# A minibinder against a C-type lectin domain

A tryptophan, set beside a histidine in a short helix, marks the site studied here on a C-type lectin domain-containing protein from Acanthomorphata. All structures and binding effects below are computed, not measured.

Target: EERADVEEAQAPDKQLFLCVSPVRFSFCPDGWFKHGARCFRFVNSPMSWHNAEEYCNSLGAQLPSASNPSEYRFLQQLTQTASQTTAWLGGFYLQSRWMWIDRQGFYYANWYSQATATSYPCIYLNSNKGWSNANCNTNLRFICSVSPGSC

Starting design: MSSSERRARLKALFESMSAEELKLAVEALKELAKRNPRKGRRKRYSLDVFGEALEKGLSEQDRKFIKEMLYHIALRFGLTAEQMREAIERQRQ

A model of the two together, with the target as the first chain:
């Protein structure tokens, strides 16, 4: 079941996710889709926000930010291509502000709806309406992203 | 001890921590992240953010979120509750 990940990670002449791997060049491994300088993968297994982030981390990735309309539109299309309407993103609320787990600044906002942030401190994509917030224990499908050279 | 039991005890430990214990846990986890870049590299930013937030005093809900985040970071390093306690005690000294 993890054959693709294990086989690629353990291949003798192909260490796709090692720090010196080709991932830092302008291409994405099989199953990942490029947008800008990042590679993205939709994961069709529902998990809590925290478990989704750890799953992405196991692949050398993180839950994604959406810092402009082009990035949000891409994530929206990726979700639709997977026949889903929602997906966790890497946004979380702490100390009265929204932040992205991948360290991007939270300057662009695309709220479809916004419930009380302290009760619903995790951001999820709504594929055609903008993002919303939810209880982080909700099981949703999710997207992982990785930047080249991130070791 | 089963993997499920280990996770439950570790989670319970973080849930019981005082604000001061959480600060010490952040410092202990920062040290572990420095020693193990493979597991810790992506956690350094979050640990810095959580450490700064804890110094300012937090609402109960912010503290619960940080507890959950720190639990997952400790789990990534494979810590048991006993190992996490020992790491906190080392930071006190």
């Amino acid at each position: 079941e993890e054959r693709a990940d294990v086989e690629e990670a353990q291949a003798p002449d192909k260490q796709l996710f090692l720090c010196v791997s080709p991932v830092r060049f302008s291409f994405c491994p099989d199953g990942w889709f490029k947008h800008g300088a990042r590679c993205f993968r939709f994961v069709n297994s529902p998990m809590s926000w925290h478990n989704a982030e750890e799953y992405c981390n196991s692949l050398g990735a993180q839950l994604p930010s959406a810092s402009n309309p082009s990035e949000y539109r891409f994530l929206q299309q990726l979700t639709q291509t997977a026949s889903q309407t929602t997906a966790w993103l890497g946004g979380f609320y702490l100390q009265s502000r929204w932040m992205w787990i991948d360290r991007q600044g939270f300057y662009y906002a695309n709220w479809y709806s916004q419930a009380t942030a302290t009760s619903y401190p995790c951001i999820y994509l709504n594929s055609n309406k903008g993002w919303s917030n939810a209880n982080c224990n909700t099981n949703l499908r999710f997207i992982c992203s990785v930047s080249p050279g991130s070791c | 001890m089963s993997s499920s039991e280990r996770r439950a005890r570790l989670k319970a430990l973080f849930e019981s921590m005082s604000a001061e214990e959480l600060k010490l846990a952040v410092e202990a986890l920062k040290e572990l992240a420095k020693r193990n870049p493979r597991k810790g590299r992506r956690k350094r930013y979050s640990l810095d953010v959580f450490g700064e937030a804890l110094e300012k005093g937090l609402s109960e809900q912010d503290r619960k979120f940080i507890k959950e985040m720190l639990y997952h970071i400790a789990l990534r390093f494979g810590l048991t509750a006993e190992q996490m306690r020992e790491a906190i005690e080392r930071q006190r000294q």

The 93-residue binder meets the target through its helices 3 and 4. Binder F65 rests against that tryptophan, target W49, and against target H50, F92 and C136. Every substitution is in the binder, and each mutant is made from and compared with the running best.

## Helices 3 and 4 and their flanks

The first mutant combines K43→H, L58→A and M69→K. K43 pairs with target E54 and hydrogen-bonds to N57, L58 touches target Q95, and M69 lies against target W49 and H50. The result is a predicted gain, and all three are carried forward. H43 and A58 only graze the target, while K69 keeps the H50 contact and forms a salt bridge with target E53. A positive charge may suit this acidic helix, although the bridge is not always present in later models and no substitution is isolated.

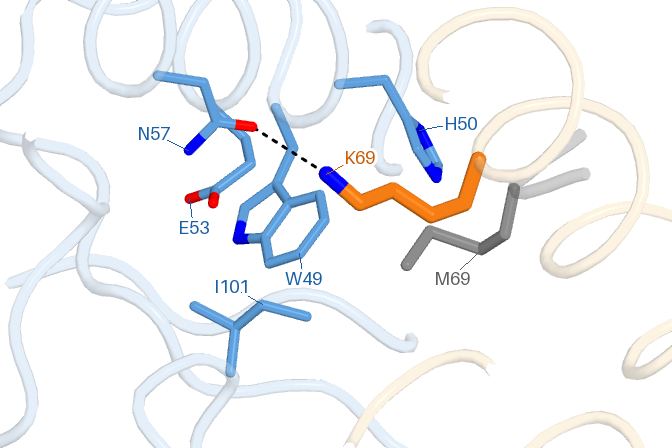
M69→K near target W49, H50 and E53, with the old side chain gray, the new one orange and target residues blue. Dashes in these pictures mark polar contacts in a single prediction; the text counts only contacts that most of the models share.

N36→F alters a loop residue with no lasting target contact, and Y45→W replaces a helix 3 tyrosine touching target R103. Predicted affinity is about the same, so neither is kept. The larger indole also reaches target F92, M99 and I101, without evident benefit.

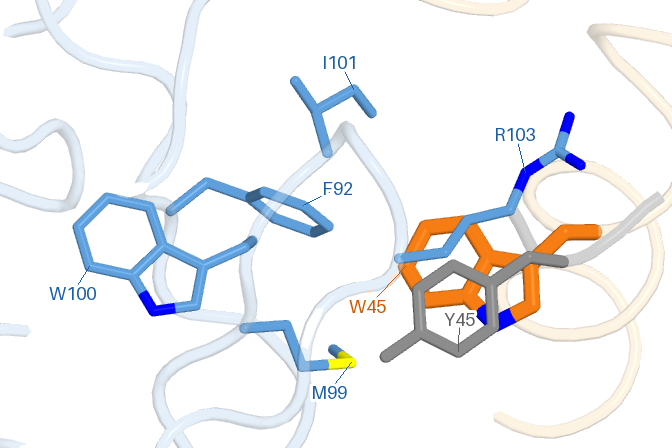
Y45→W beside target F92, M99, I101 and R103.

In helix 4, Q61→N shortens a side chain that now only brushes target T118, and R76→Q removes an arginine that touches target S58 and pairs with E54. This mutant ranks better and becomes the running best. N61 settles against T118, Q76 lies along E54 and hydrogen-bonds to target N57, and binder H72 switches its hydrogen bond from target N51 to E54. The amides may fit this polar surface more closely, but their shares cannot be separated.

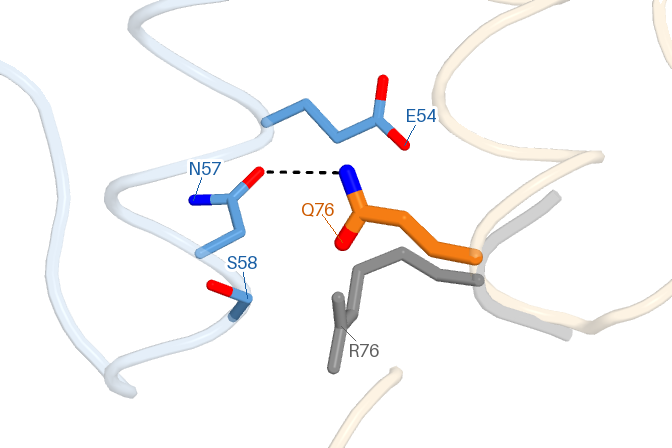
R76→Q beside target E54, N57 and S58.

N36→F and Y45→W are next applied to this new background, where N36 remains free and Y45 touches target R103. Predicted binding is essentially unchanged. W45 again spreads over target F92, M99 and I101, while F36 finds no partner.

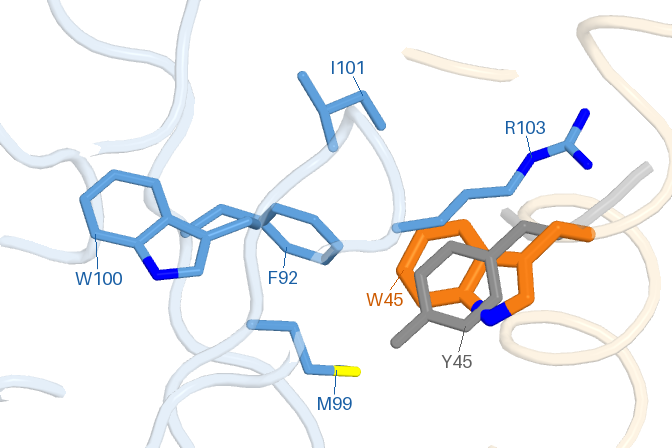
Y45→W with target F92, M99, I101 and R103.

The same pair is then joined by E86→R, a charge reversal in helix 5, clear of the target. The ranking holds level. R86 makes no lasting contact, and W45 repeats its broader footprint.

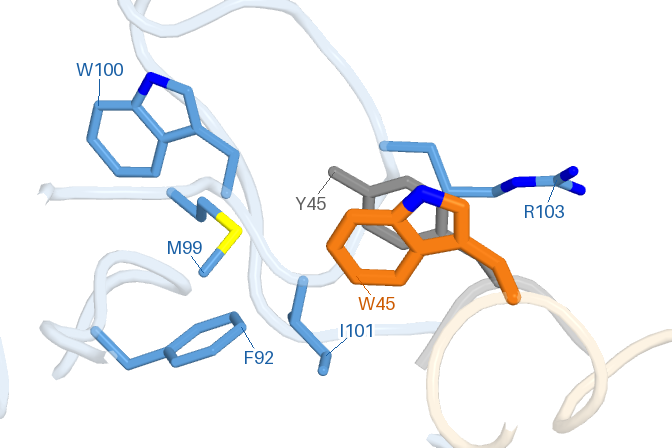
Y45→W in the triple mutant, near target M99, I101 and R103.

R41→E and Q76→D introduce acids. R41 touches the target's terminal C151 and hydrogen-bonds to its backbone, while Q76 contacts target E54 and N57. The mutant is less likely to bind, by the model, and is dropped. E41 trades C151 for a salt bridge with target R103, binder R44 comes close to that same positive residue, and D76 scarcely reaches N57. Lost contacts and like-charge repulsion, possibly also between D76 and E54, may outweigh the new bridge.

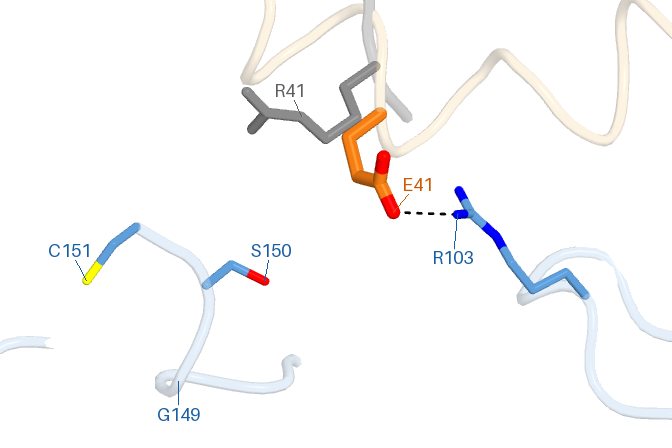
R41→E near target R103, S150 and C151.

## The outer helices and the patch around target L94

K11→Q and L13→A in helix 1 accompany Q83→A in helix 5, all at positions without steady target contact. No appreciable change is predicted. The replacements also stay out of the interface.

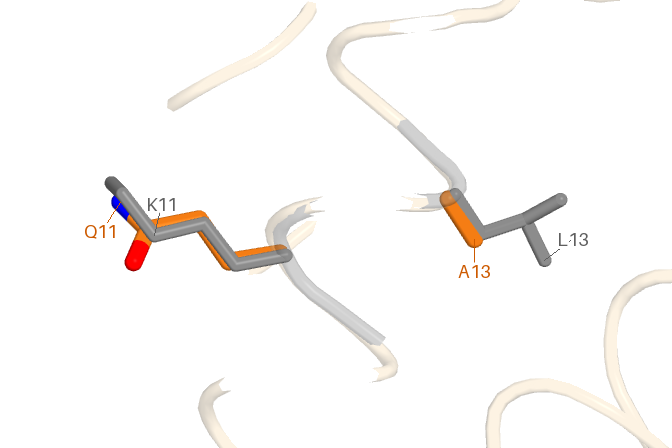
K11→Q and L13→A, with no target residue near enough to draw.

In helix 3, F50→Y adds a hydroxyl to a ring resting on target L94, and E52→T shortens a residue that grazes target Q95. The predicted loss is large. Y50 still touches L94 and T52 loses only a marginal contact, so the contacts do not explain the drop. The hydroxyl may be poorly accommodated in a nonpolar spot, or the β-branched threonine may strain the helix.

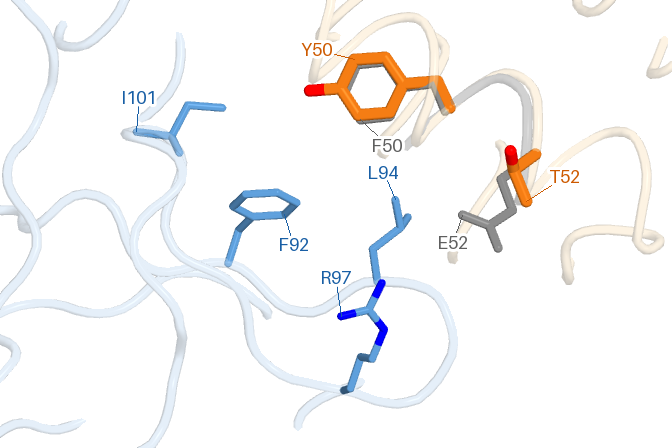
F50→Y and E52→T near target F92, L94, R97 and I101.

The next mutant carries F50→E, D62→Y and K69→R. F50 and D62 both touch target L94, D62 also hydrogen-bonds to the backbone of target Q95, and K69 lies against target H50. Predicted affinity is far lower. The model cannot place this binder reliably, so its contacts are unknown. A charge beside L94, or a bulky ring in place of the hydrogen-bonding aspartate, could plausibly disrupt the fit.

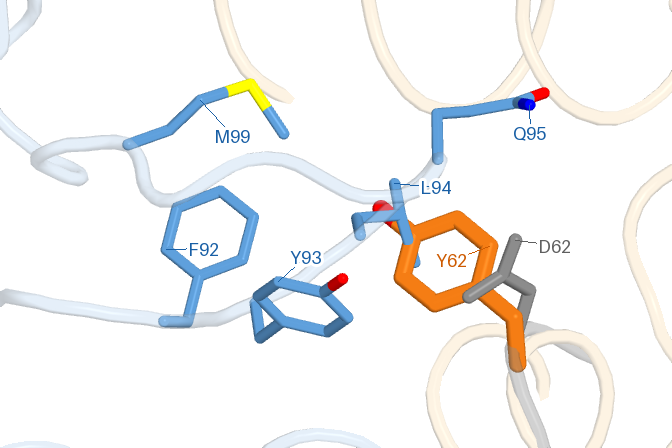
D62→Y laid onto the earlier design's pose, near target F92, L94 and Q95.

K69→R, at the target H50 contact, is then combined with the loop substitution N36→F and with D62→E, which lengthens the acid beside target L94 and Q95. The mutant ranks about equally and is not adopted. E62 keeps the backbone hydrogen bond and adds one to the Q95 side chain. R69 hydrogen-bonds to H50 and touches target W49 and E53, but binder Q76 loses its bond to target N57. Arginine is tolerated here, which points to position 50 or 62 as the cause of the preceding loss.

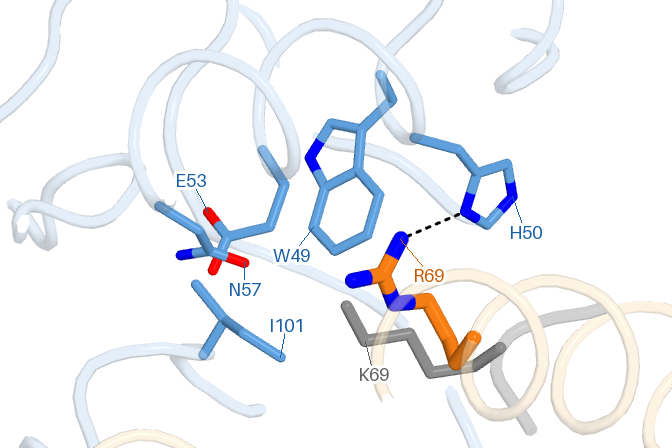
K69→R beside target W49, H50 and E53.

N36→F and Q83→A together alter positions that lie off the interface. Their predicted effect is neutral. Neither new residue engages the target, although the bridge from binder K69 to target E53 reappears.

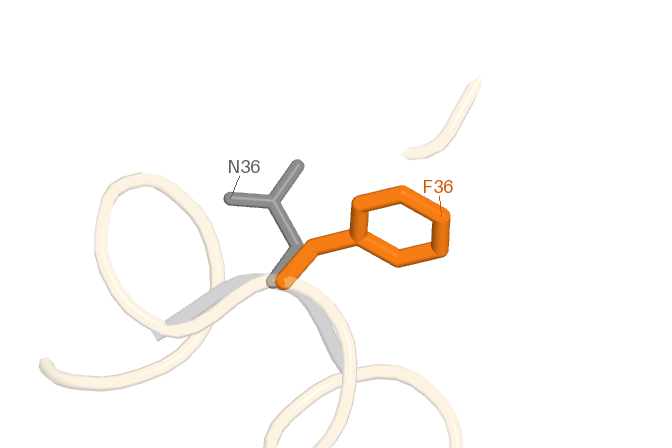
N36→F, with no target residue within drawing range.

## The rim of the interface

R41→Q, R42→Y and Q76→S replace residues touching target C151, N57, and both E54 and N57, respectively. Predicted affinity stays about level. Q41 lets go of the target, S76 only skims E54, and binder H72 loses its bond to E54, while Y42 spreads across target N57, G60 and Q62. The ring may offset these losses; in any case, R41 and Q76 are replaceable in this combination.

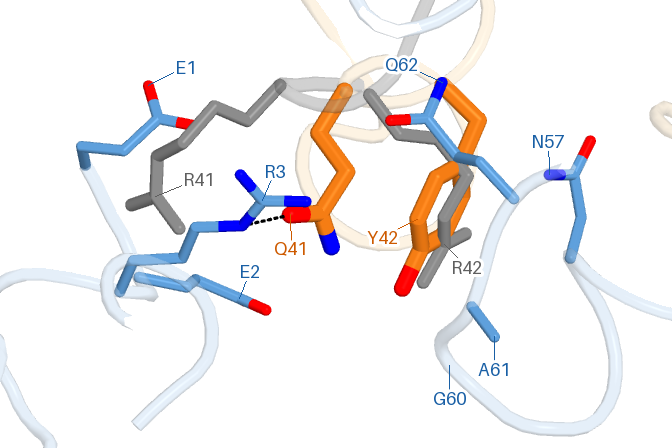
R42→Y and R41→Q near target N57, G60, A61 and Q62.

S46→T adds a methyl group where helix 3 grazes target I101, and I88→V trims a helix 5 residue outside the interface. The pair is expected neither to help nor to hurt. T46 sits more fully against I101, apparently too small an addition to matter.

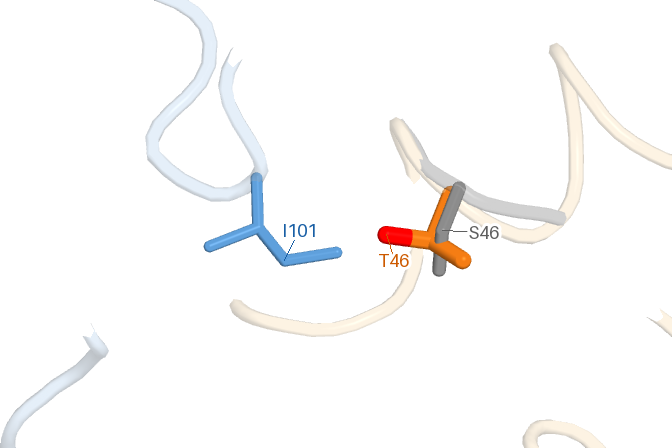
S46→T beside target I101.

Y45→W, at the target R103 contact, is now paired with the outlying Q83→A. Again the ranking barely moves. W45 covers target F92, M99, I101 and R103, and the contacts do not show why that extra coverage brings no predicted gain.

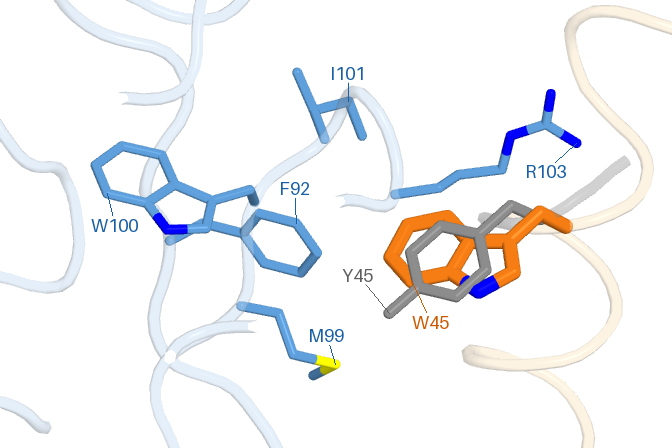
Y45→W near target F92, M99, I101 and R103.

Q83→A and E86→R both change helix 5 residues with no steady target partner. The mutant is about as likely to bind, by the model, as the running best. Both positions remain out of contact.

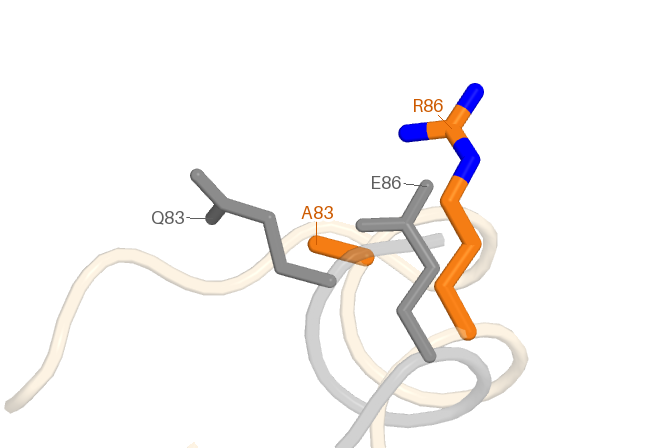
Q83→A and E86→R, with no target residue close enough to show.

A53→N enlarges a helix 3 residue touching target Q95, and Q76→T shortens the side chain that contacts target E54 and N57. Together they are expected to hurt, and they are not retained. N53 still touches Q95, whereas T76 disengages. That loss may contribute, though the mutant with a short serine there held level. Both new residues also favor helices less than those they replace.

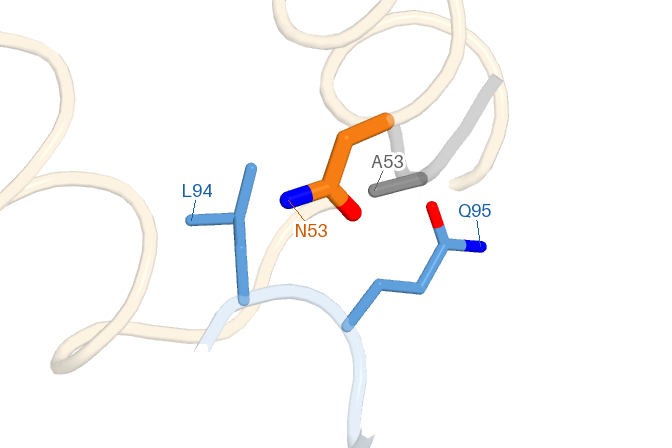
A53→N beside target L94 and Q95.

## What the target wants

The best design overall carries K43→H, L58→A, Q61→N, M69→K and R76→Q. It ranks far better than the start, and its interface is predicted with confidence.

Final design: MSSSERRARLKALFESMSAEELKLAVEALKELAKRNPRKGRRHRYSLDVFGEALEKGASENDRKFIKEKLYHIALQFGLTAEQMREAIERQRQ

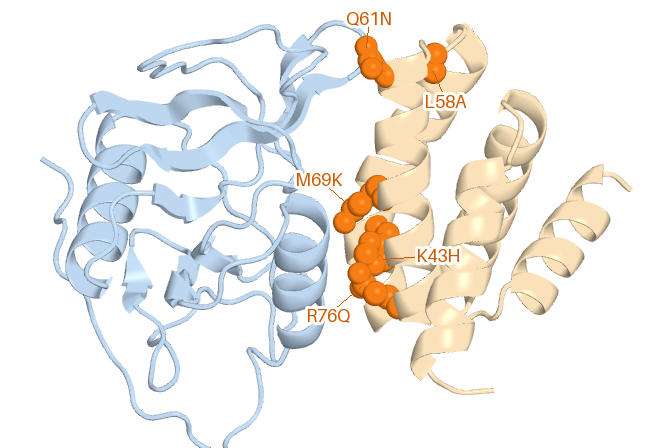
The final complex, with the target pale blue, the binder pale orange and side chains that differ from the start as orange spheres.

The predictions favor a nonpolar center. Binder F65 lies against target W49, H50, F92, L94 and C136, F50 and I66 cover L94, and V49 meets M99. Of these binder residues only F50 is varied, and both mutants that change it show large predicted losses, though each has other substitutions.

Around this center, the model favors an acid at binder position 62 to bond with the target Q95 backbone, and lysine or arginine at 69 near target H50 and E53. The best design also has asparagine at 61 against target T118, and H72 and Q76 bonding to target E54 and N57.

The predictions argue against polar replacements for F50, and against the combinations containing tyrosine at 62, acids at 41 and 76, or asparagine at 53 with threonine at 76. Extra bulk at binder position 45 or 46 brings no predicted gain, nor do the tested changes at 36 or in helices 1 and 5.